The target was a cold shock domain-containing protein from cyanobacteria (Cyanophyceae), possibly one domain of a longer chain. The binder was a nanobody of 123 residues.

Target sequence: MHKGKLTVWKDDKGFGFIKPEKGGQEVFIHITALKNSNQRPKVGETIYYQIAVEKNGKLRAKSALIEGDISQPKSSGFFWL

Starting nanobody: QVQLQESGGGLVQAGGSLRLSCAASGQTSSISLLGWFRQAPGKEREFVALIEVISGDTYYADSVQGRFTISRDNAETTVYLQMNSLKPEDTAVYYCAANDLSRYYSPEPKYYWGQGTQVTVSS

Co-folded model of the target and the binder:
Amino acid sequence: MHKGKLTVWKDDKGFGFIKPEKGGQEVFIHITALKNSNQRPKVGETIYYQIAVEKNGKLRAKSALIEGDISQPKSSGFFWL
Amino acid sequence: QVQLQESGGGLVQAGGSLRLSCAASGQTSSISLLGWFRQAPGKEREFVALIEVISGDTYYADSVQGRFTISRDNAETTVYLQMNSLKPEDTAVYYCAANDLSRYYSPEPKYYWGQGTQVTVSS
């Protein structure tokens, strides 16, 4: 599980970028990666996420959670598998 | 601003091995990702293996996981792809690729590309 800060959010397009805690390439995040959240993402929030690499080479966040989100997480056993 | 030069492609029998090399030159200080893509005839160019420069984390396409290894020589600006247990399905033009941090905020990644090296795996 990776950790980073949301630094960009394009609300009208439903995507943004995460600055990883350990540095390096900023990670693309689409709103669909935040399916456990009922809240709009806000710049400055801490995000926990896993990385997937698309066929075009884009690193993107998947299965992301916002720290302090009051939404109840899903308890599905195959969320990642 | 970044030049990428591949070497090591060729013809090999199934089950064989090849090692690709790519030398990066120019303004390499902004490069955050290095690696390899491939394009088979009639298909889109696709990710094969990537390495993050700062973290050293590596990523592999599912089709090559466990058979291919990406590595980087920290003393040189060279990235390698060791390809073992080659299959006819691995036949493609292999491209060295580098991603530049200056492409921040784009939903589509922008890579610098080498000219490509042909890998042909015969059965």
């Amino acid at each position: 599980m990776h950790k980073g800060k949301l630094t960009v959010w394009k609300d009208d397009k439903g995507f943004g970028f995460i600055k990883p805690e350990k540095g390096g390439q900023e990670v693309f995040i689409h709103i669909t990666a935040l399916k456990n959240s009922n809240q709009r993402p806000k710049v400055g929030e801490t995000i926990y996420y896993q990385i997937a690499v698309e066929k075009n080479g884009k690193l993107r966040a998947k299965s992301a959670l916002i720290e302090g989100d009051i939404s109840q997480p899903k308890s599905s056993g195959f969320f990642w598998l | 601003q970044v030049q990428l030069q591949e070497s090591g492609g060729g013809l090999v029998q199934a089950g064989g091995s090849l090692r690709l090399s790519c030398a990066a030159s120019g303004q390499t200080s902004s490069i955050s990702l290095l690696g390899w893509f491939r394009q088979a005839p009639g298909k889109e160019r696709e990710f094969v293996a990537l390495i993050e420069v700062i973290s050293g984390d590596t990523y592999y396409a599912d089709s090559v996981q466990g058979r291919f290894t990406i590595s980087r020589d920290n003393a040189e600006t060279t990235v390698y792809l060791q390809m073992n247990s080659l299959k006819p399905e691995d036949t493609a033009v292999y491209y060295c690729a580098a991603n530049d941090l200056s492409r921040y905020y784009s939903p589509e990644p922008k890579y610098y590309w080498g000219q490509g090296t042909q890998v042909t795996v015969s059965s």

Residues are numbered sequentially along each chain, not by an antibody convention. The target's site combined strands bearing aromatic and aliphatic side chains (Phe17, Phe28, Ile51, Val53, Leu59) with two polar stretches, Lys22 to Glu26 and Lys55 to Lys58. The nanobody met it with all three CDR loops and two framework phenylalanines.

All structures and binding effects described here were predicted by computation, not measured. Each design was made from the best one so far, called the parent, and compared with it.

The first edit, N99A, removed a CDR3 amide that hydrogen-bonded to the target's Gln25. The predicted effect on binding was severely detrimental. No reliable complex emerged, and the starting nanobody remained the parent. Alanine has no side-chain donor or acceptor, so the lost polar pairing was a plausible cause.

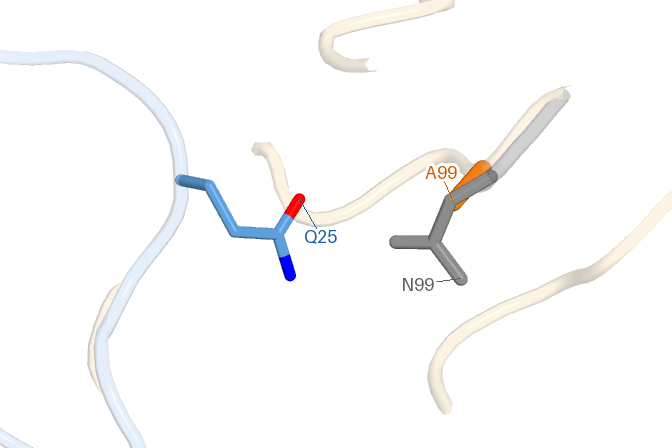
N99A near the target's Gln25, with the variant laid onto the parent's pose (old side chain gray, new side chain orange, target residues blue). The close-ups each come from a single predicted structure, whose polar contacts are dashed; the discussion ignores those that don't recur across predictions.

The next design combined L50N and Y105F. In CDR2, Leu50 grazed the target's Val53, Gly57 and Leu59, while Tyr105 of CDR3 rested on the target's Phe17. Following these edits, the nanobody was predicted to bind far more weakly, and both were dropped. Its placement on the target became uncertain. One edit put a polar amide beside nonpolar groups and the other removed a hydroxyl, but their effects could not be separated.

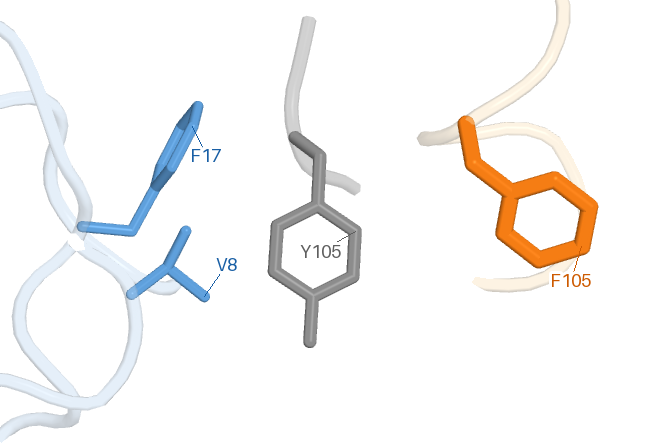
Y105F near the target's Val8 and Phe17, with the variant laid onto the parent's pose.

E108D shortened an acidic CDR3 side chain that only brushed the target's Lys58. The nanobody ended up binding better in the prediction, and this design became the parent. Asp108 still only brushed Lys58, but CDR2 gained contacts: Glu52 lay against the target's Gly24 and hydrogen-bonded to the backbone of Gln25, and Ser55 met the target's Lys22. The benefit may therefore have come from a small change in how the whole binder sat.

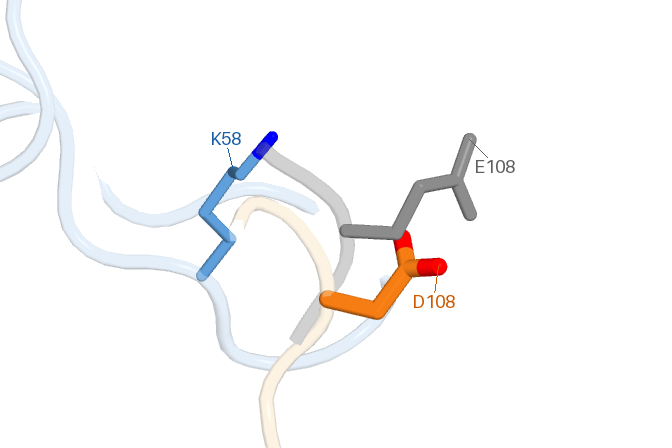
E108D beside the target's Lys58.

L50Y placed an aromatic ring where the binder's leucine lightly touched the target's Val53, Gly57 and Leu59. Computed binding was much weaker than the parent's, and the edit was discarded. No dependable pose was found. Tyrosine is both larger and more polar than leucine, and the position may have needed a compact, nonpolar side chain.

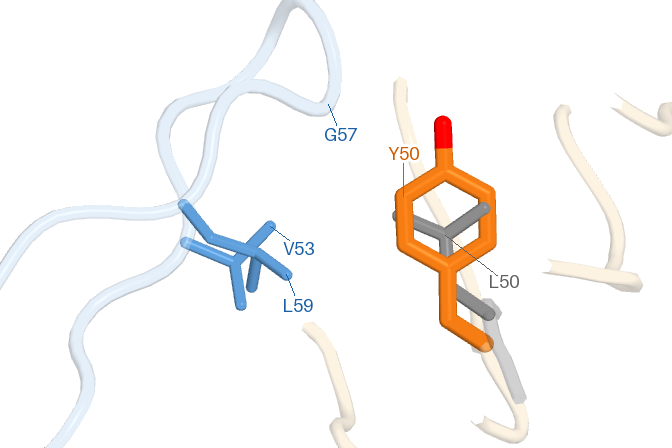
L50Y with the target's Val53, Gly57 and Leu59.

Y111W changed a CDR3 tyrosine that lay against the target's Gly57 and hydrogen-bonded to its backbone. Relative to the parent, the edit greatly weakened the predicted association and was not kept. The model no longer settled on a binding mode. Glycine leaves its backbone open to close approach, and the bulkier indole probably could not reproduce tyrosine's fit and hydrogen bond there.

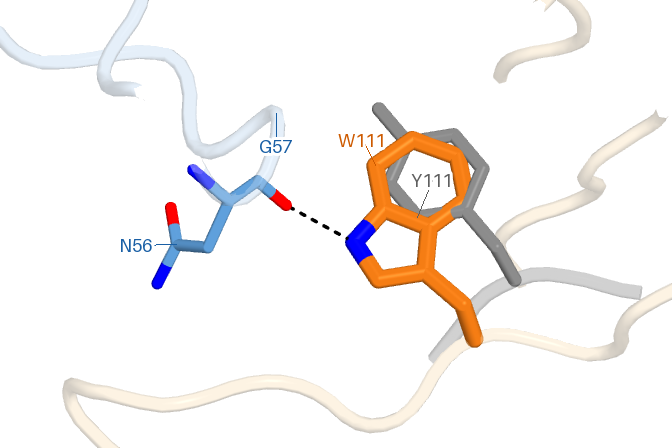
Y111W with the target's Asn56 and Gly57.

S102T added a methyl group to a CDR3 serine in marginal contact with the target's Gln25 and Glu26. The edit was predicted to be detrimental, so serine stayed. Thr102 made no persistent contact, the binder's Glu52 lost its hold on the target's Gly24 and Gln25, and the binder's Tyr104 left the target's Val8. Threonine's branched side chain may have altered the loop's shape enough to disturb these other contacts.

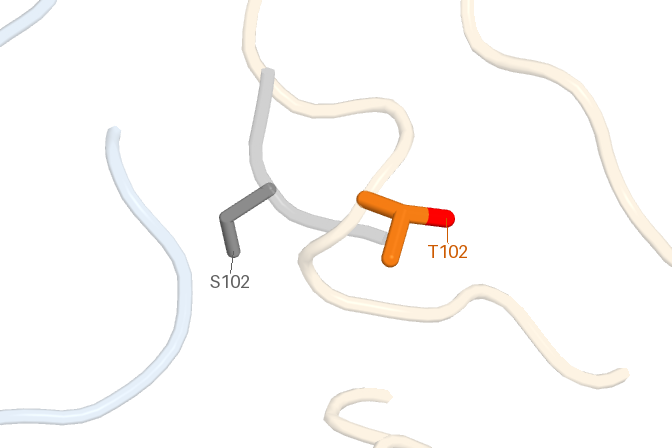
S102T, with the parent laid onto the new pose and no target residue close enough to be drawn.

P109E replaced a CDR3 proline that nestled against the target's Asn56 and Lys58. Following the edit, modelled binding was far weaker, and the parent was retained. The variant could not be placed with confidence. Although an acid might seem a good partner for lysine, it apparently could not make up for a ring that both supplied contact surface and restrained the backbone.

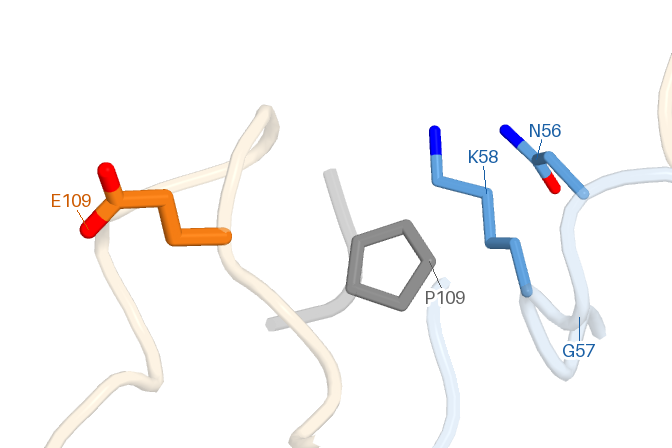
P109E near the target's Asn56, Gly57 and Lys58, with the variant laid onto the parent's pose.

N99A was then made in the parent carrying Asp108, where Asn99 only grazed the target's Gln25. The nanobody ended up with much worse predicted binding, and the edit was again rejected. There was no trustworthy pose. So light a contact hardly explained the loss, which suggested that the asparagine also helped to organize CDR3.

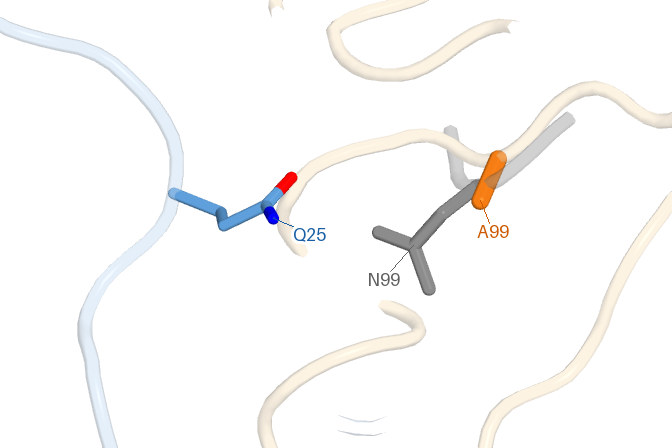
N99A beside the target's Gln25.

Y111D put a short acid in place of the binder's tyrosine that covered the target's Gly57 and bonded to its backbone. Predicted binding fell far below the parent's, and tyrosine was kept. No convincing complex formed in the model. Aspartate lacks the ring's reach and ordinarily cannot donate a hydrogen bond. Together with the tryptophan result, this pointed to a need for tyrosine's particular pairing of ring and hydroxyl.

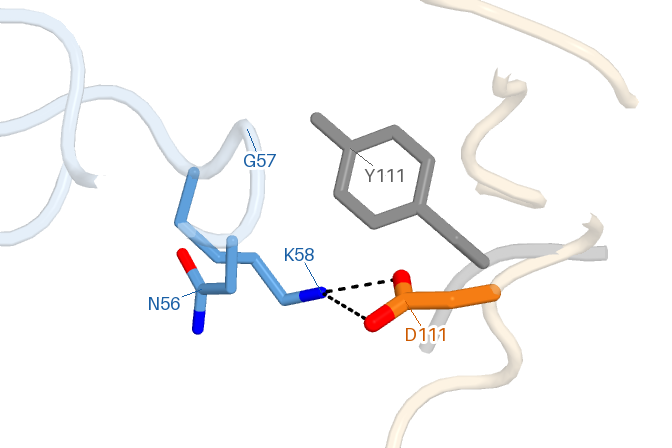
Y111D with the target's Asn56, Gly57 and Lys58.

L33F enlarged a CDR1 leucine that sat against the target's Gln25 and Leu59. The edit sharply weakened the computed association and was set aside. The binder's position became poorly defined. Phenylalanine preserved the nonpolar character, so the likelier difficulty was fitting a broad, rigid ring into space that suited leucine.

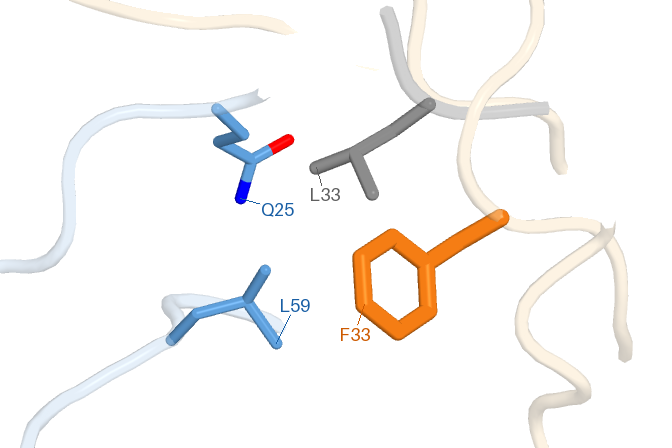
L33F with the target's Gln25 and Leu59.

N99R introduced a long, positively charged side chain where the binder's asparagine lightly touched the target's Gln25. The predicted effect was strongly detrimental, and the parent stood. Arg99 did press against Gln25, but the binder's Glu52 lost both its contact with the target's Gly24 and its hydrogen bond to the Gln25 backbone. Like alanine, arginine seemed unable to take over asparagine's part in arranging the binder around this loop.

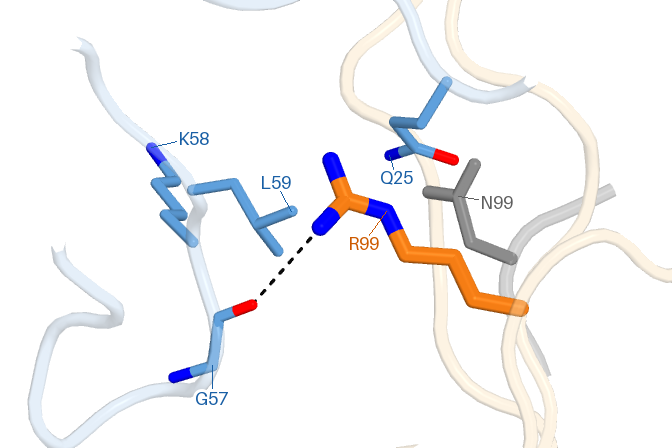
N99R with the target's Gln25, Gly57, Lys58 and Leu59.

P109S exchanged the CDR3 proline lying on the target's Asn56 and Lys58 for a small, uncharged residue. With this edit the nanobody was expected to bind far more weakly, so proline stayed. The pose was unresolved. Because serine fared as poorly as glutamate, loss of the ring was a better explanation than added charge or length.

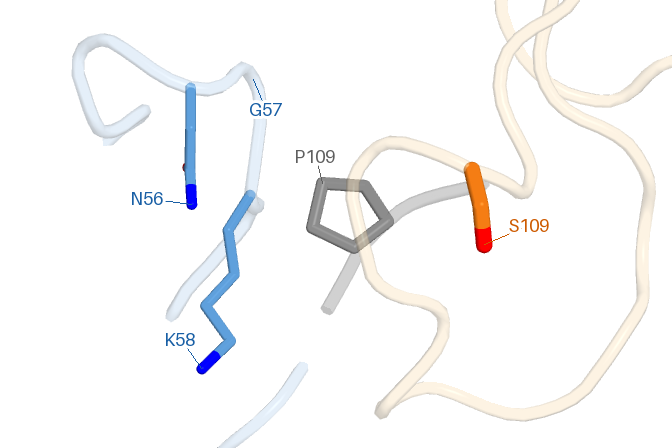
P109S near the target's Asn56, Gly57 and Lys58, with the variant laid onto the parent's pose.

E52D shortened the CDR2 acid that touched the target's Gly24 and hydrogen-bonded to the backbone of Gln25. The nanobody ended up with better predicted binding, and this design, carrying both Asp52 and Asp108, became the parent. Asp52 kept both interactions, although the binder's Tyr104 lost contact with the target's Val8. With one fewer rotatable bond, aspartate may have made the same hydrogen bond at a smaller cost in flexibility.

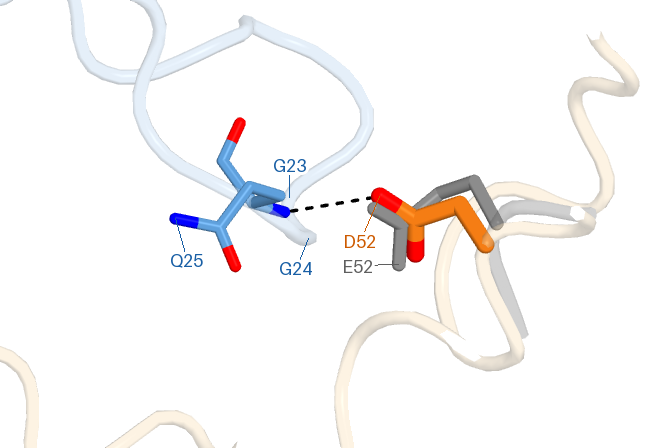
E52D with the target's Gly23, Gly24 and Gln25.

L101G removed a CDR3 side chain that, in this parent, only skimmed the target's Gly24. Modelled binding was on par with the parent's, and the edit was not adopted. Gly101 made a faint contact with the target's Gln25 instead. The leucine had apparently been contributing little at this stage.

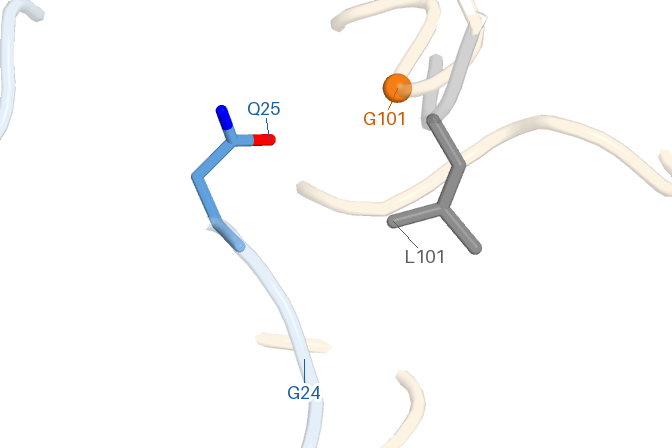
L101G with the target's Gly24 and Gln25.

S106Y offered an aromatic ring where a CDR3 serine brushed the target's Phe17. The edit left the predicted association essentially unaltered, and the parent was retained. Tyr106 touched Phe17 just as lightly. The position seemed to have room for a ring without directing it into useful stacking.

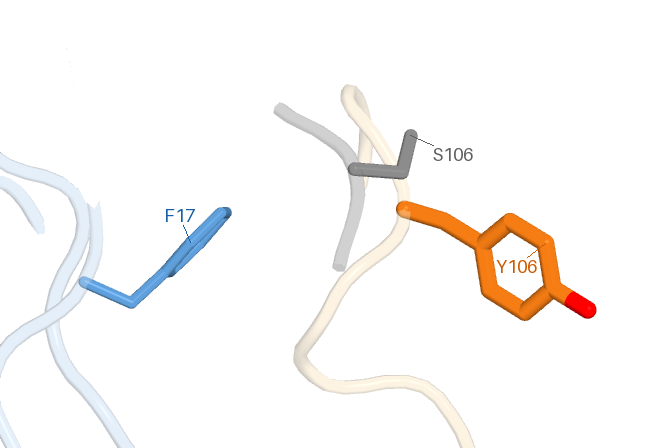
S106Y beside the target's Phe17.

N99H was then combined with S106Y, changing two CDR3 residues that lightly touched the target's Gln25 and Phe17, respectively. The pair was predicted to be severely detrimental and was discarded. No reliable pose remained. Since S106Y alone had been tolerated in the same parent, histidine was the likely cause, in keeping with the results for alanine and arginine at position 99.

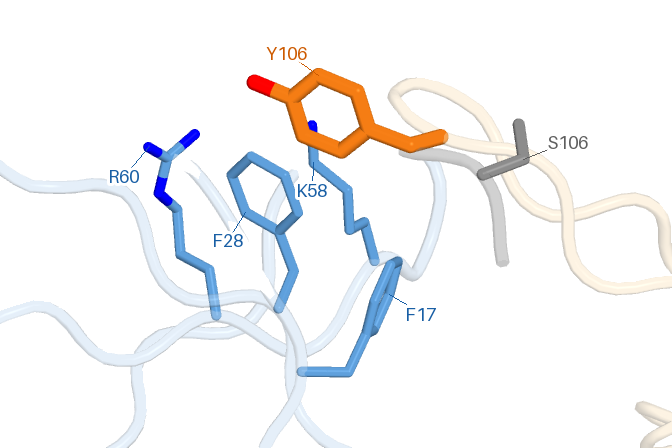
S106Y near the target's Phe17, Phe28, Lys58 and Arg60, with the variant laid onto the parent's pose.

D100L and K110H were made together in CDR3. Asp100 grazed the target's Gln25, while Lys110 had no lasting contact with the target. Following these edits, the nanobody was predicted to bind more strongly, and the design became the parent. Neither new residue touched the target consistently, but the binder's Tyr105 gained a hydrogen bond to the target's Glu26. An indirect adjustment of the loop was plausible, though neither edit could be credited alone.

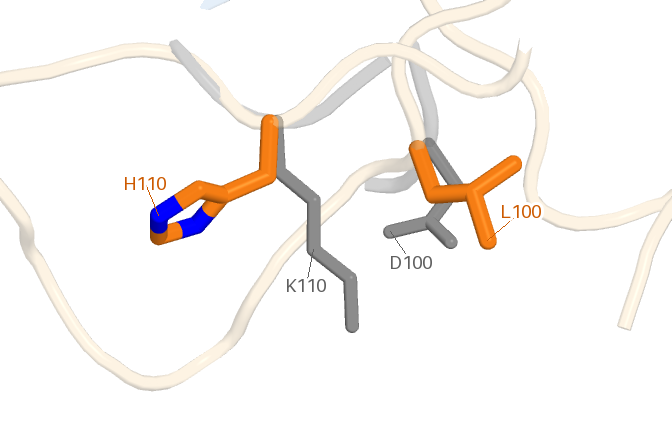
D100L and K110H, with no target residue close enough to be drawn.

S106P put a proline at the CDR3 position that lightly touched the target's Phe17. The nanobody ended up binding worse in the prediction, and serine was kept. Pro106 had no steady contact with the target. Since tyrosine had been tolerated here in an earlier parent, the cost probably lay in proline's restriction of the backbone rather than in side-chain size.

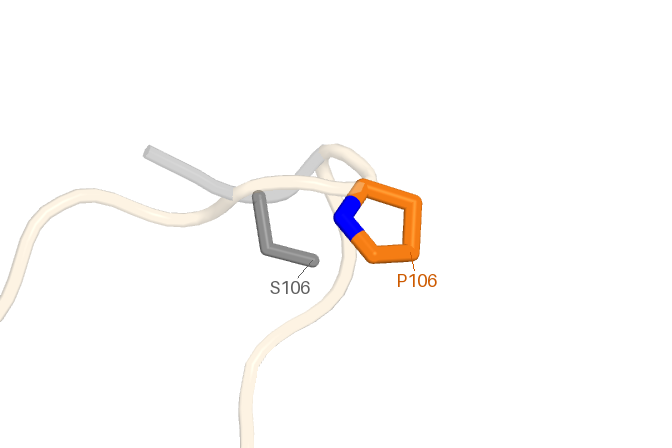
S106P, with no target residue close enough to be drawn.

D57Q and Y59F both altered CDR2. Asp57 formed a salt bridge with the target's Lys22, and Tyr59 lay across the target's Ile51, Val53 and Leu59. Computed binding was about equal to the parent's, and the pair was not carried forward. Phe59 preserved the nonpolar contacts, suggesting that the ring mattered more than the hydroxyl. Gln57 traded the salt bridge for a hydrogen bond to the target's His2, and the binder's Ser55 lost contact with Lys22. Gains and losses may have offset one another.

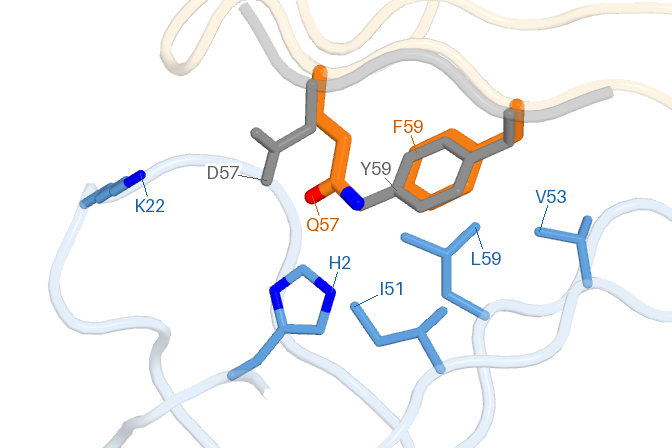
Y59F and D57Q with the target's His2, Lys22, Ile51, Val53 and Leu59.

The best design overall therefore carried E52D, D100L, E108D and K110H. It was predicted to bind far better than the starting nanobody, with a confidently modelled interface.

Final nanobody: QVQLQESGGGLVQAGGSLRLSCAASGQTSSISLLGWFRQAPGKEREFVALIDVISGDTYYADSVQGRFTISRDNAETTVYLQMNSLKPEDTAVYYCAANLLSRYYSPDPHYYWGQGTQVTVSS

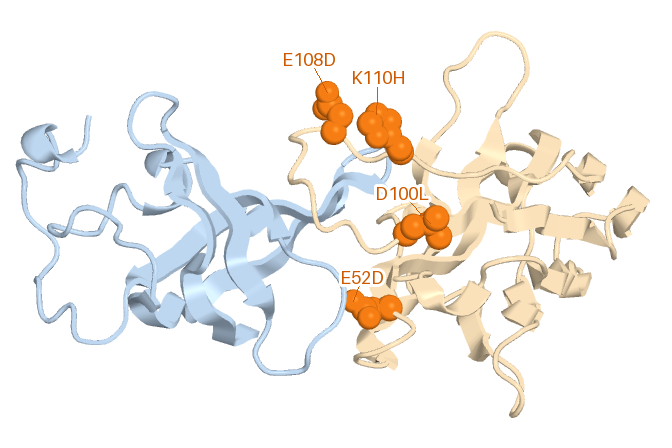
The whole final complex, with the target in pale blue, the binder in pale orange and the side chains that differ from the start as orange spheres.

Taken together, the predictions favored a binder that gripped both polar stretches of the target and covered the strands beside them. Around the target's Gly24 and Gln25, they favored a short acid at binder position 52, asparagine at 99 and leucine at 33, with Ser32 adding a hydrogen bond. Along the target's Lys55 to Lys58, they favored proline at binder position 109 and tyrosine at 111. That stretch was also held by the binder's Phe37, Phe47 and Pro107, which were never varied.

On the strands, an aromatic ring at binder position 59 covered the target's Ile51, Val53 and Leu59, while the binder's Tyr105 lay on Val8 and Phe17 and hydrogen-bonded to Glu26. The salt bridge from the binder's Asp57 to the target's Lys22 appeared replaceable, at least alongside Y59F.

The predictions argued against larger rings at binder positions 33, 50 and 111, an acid at 111, and any of the tested substitutes for Asn99 or Pro109. They also disfavored threonine at 102 and proline at 106. The predicted gains came from shortening two acids and from a pair of CDR3 edits with little direct contact, all of which left the main anchors in place.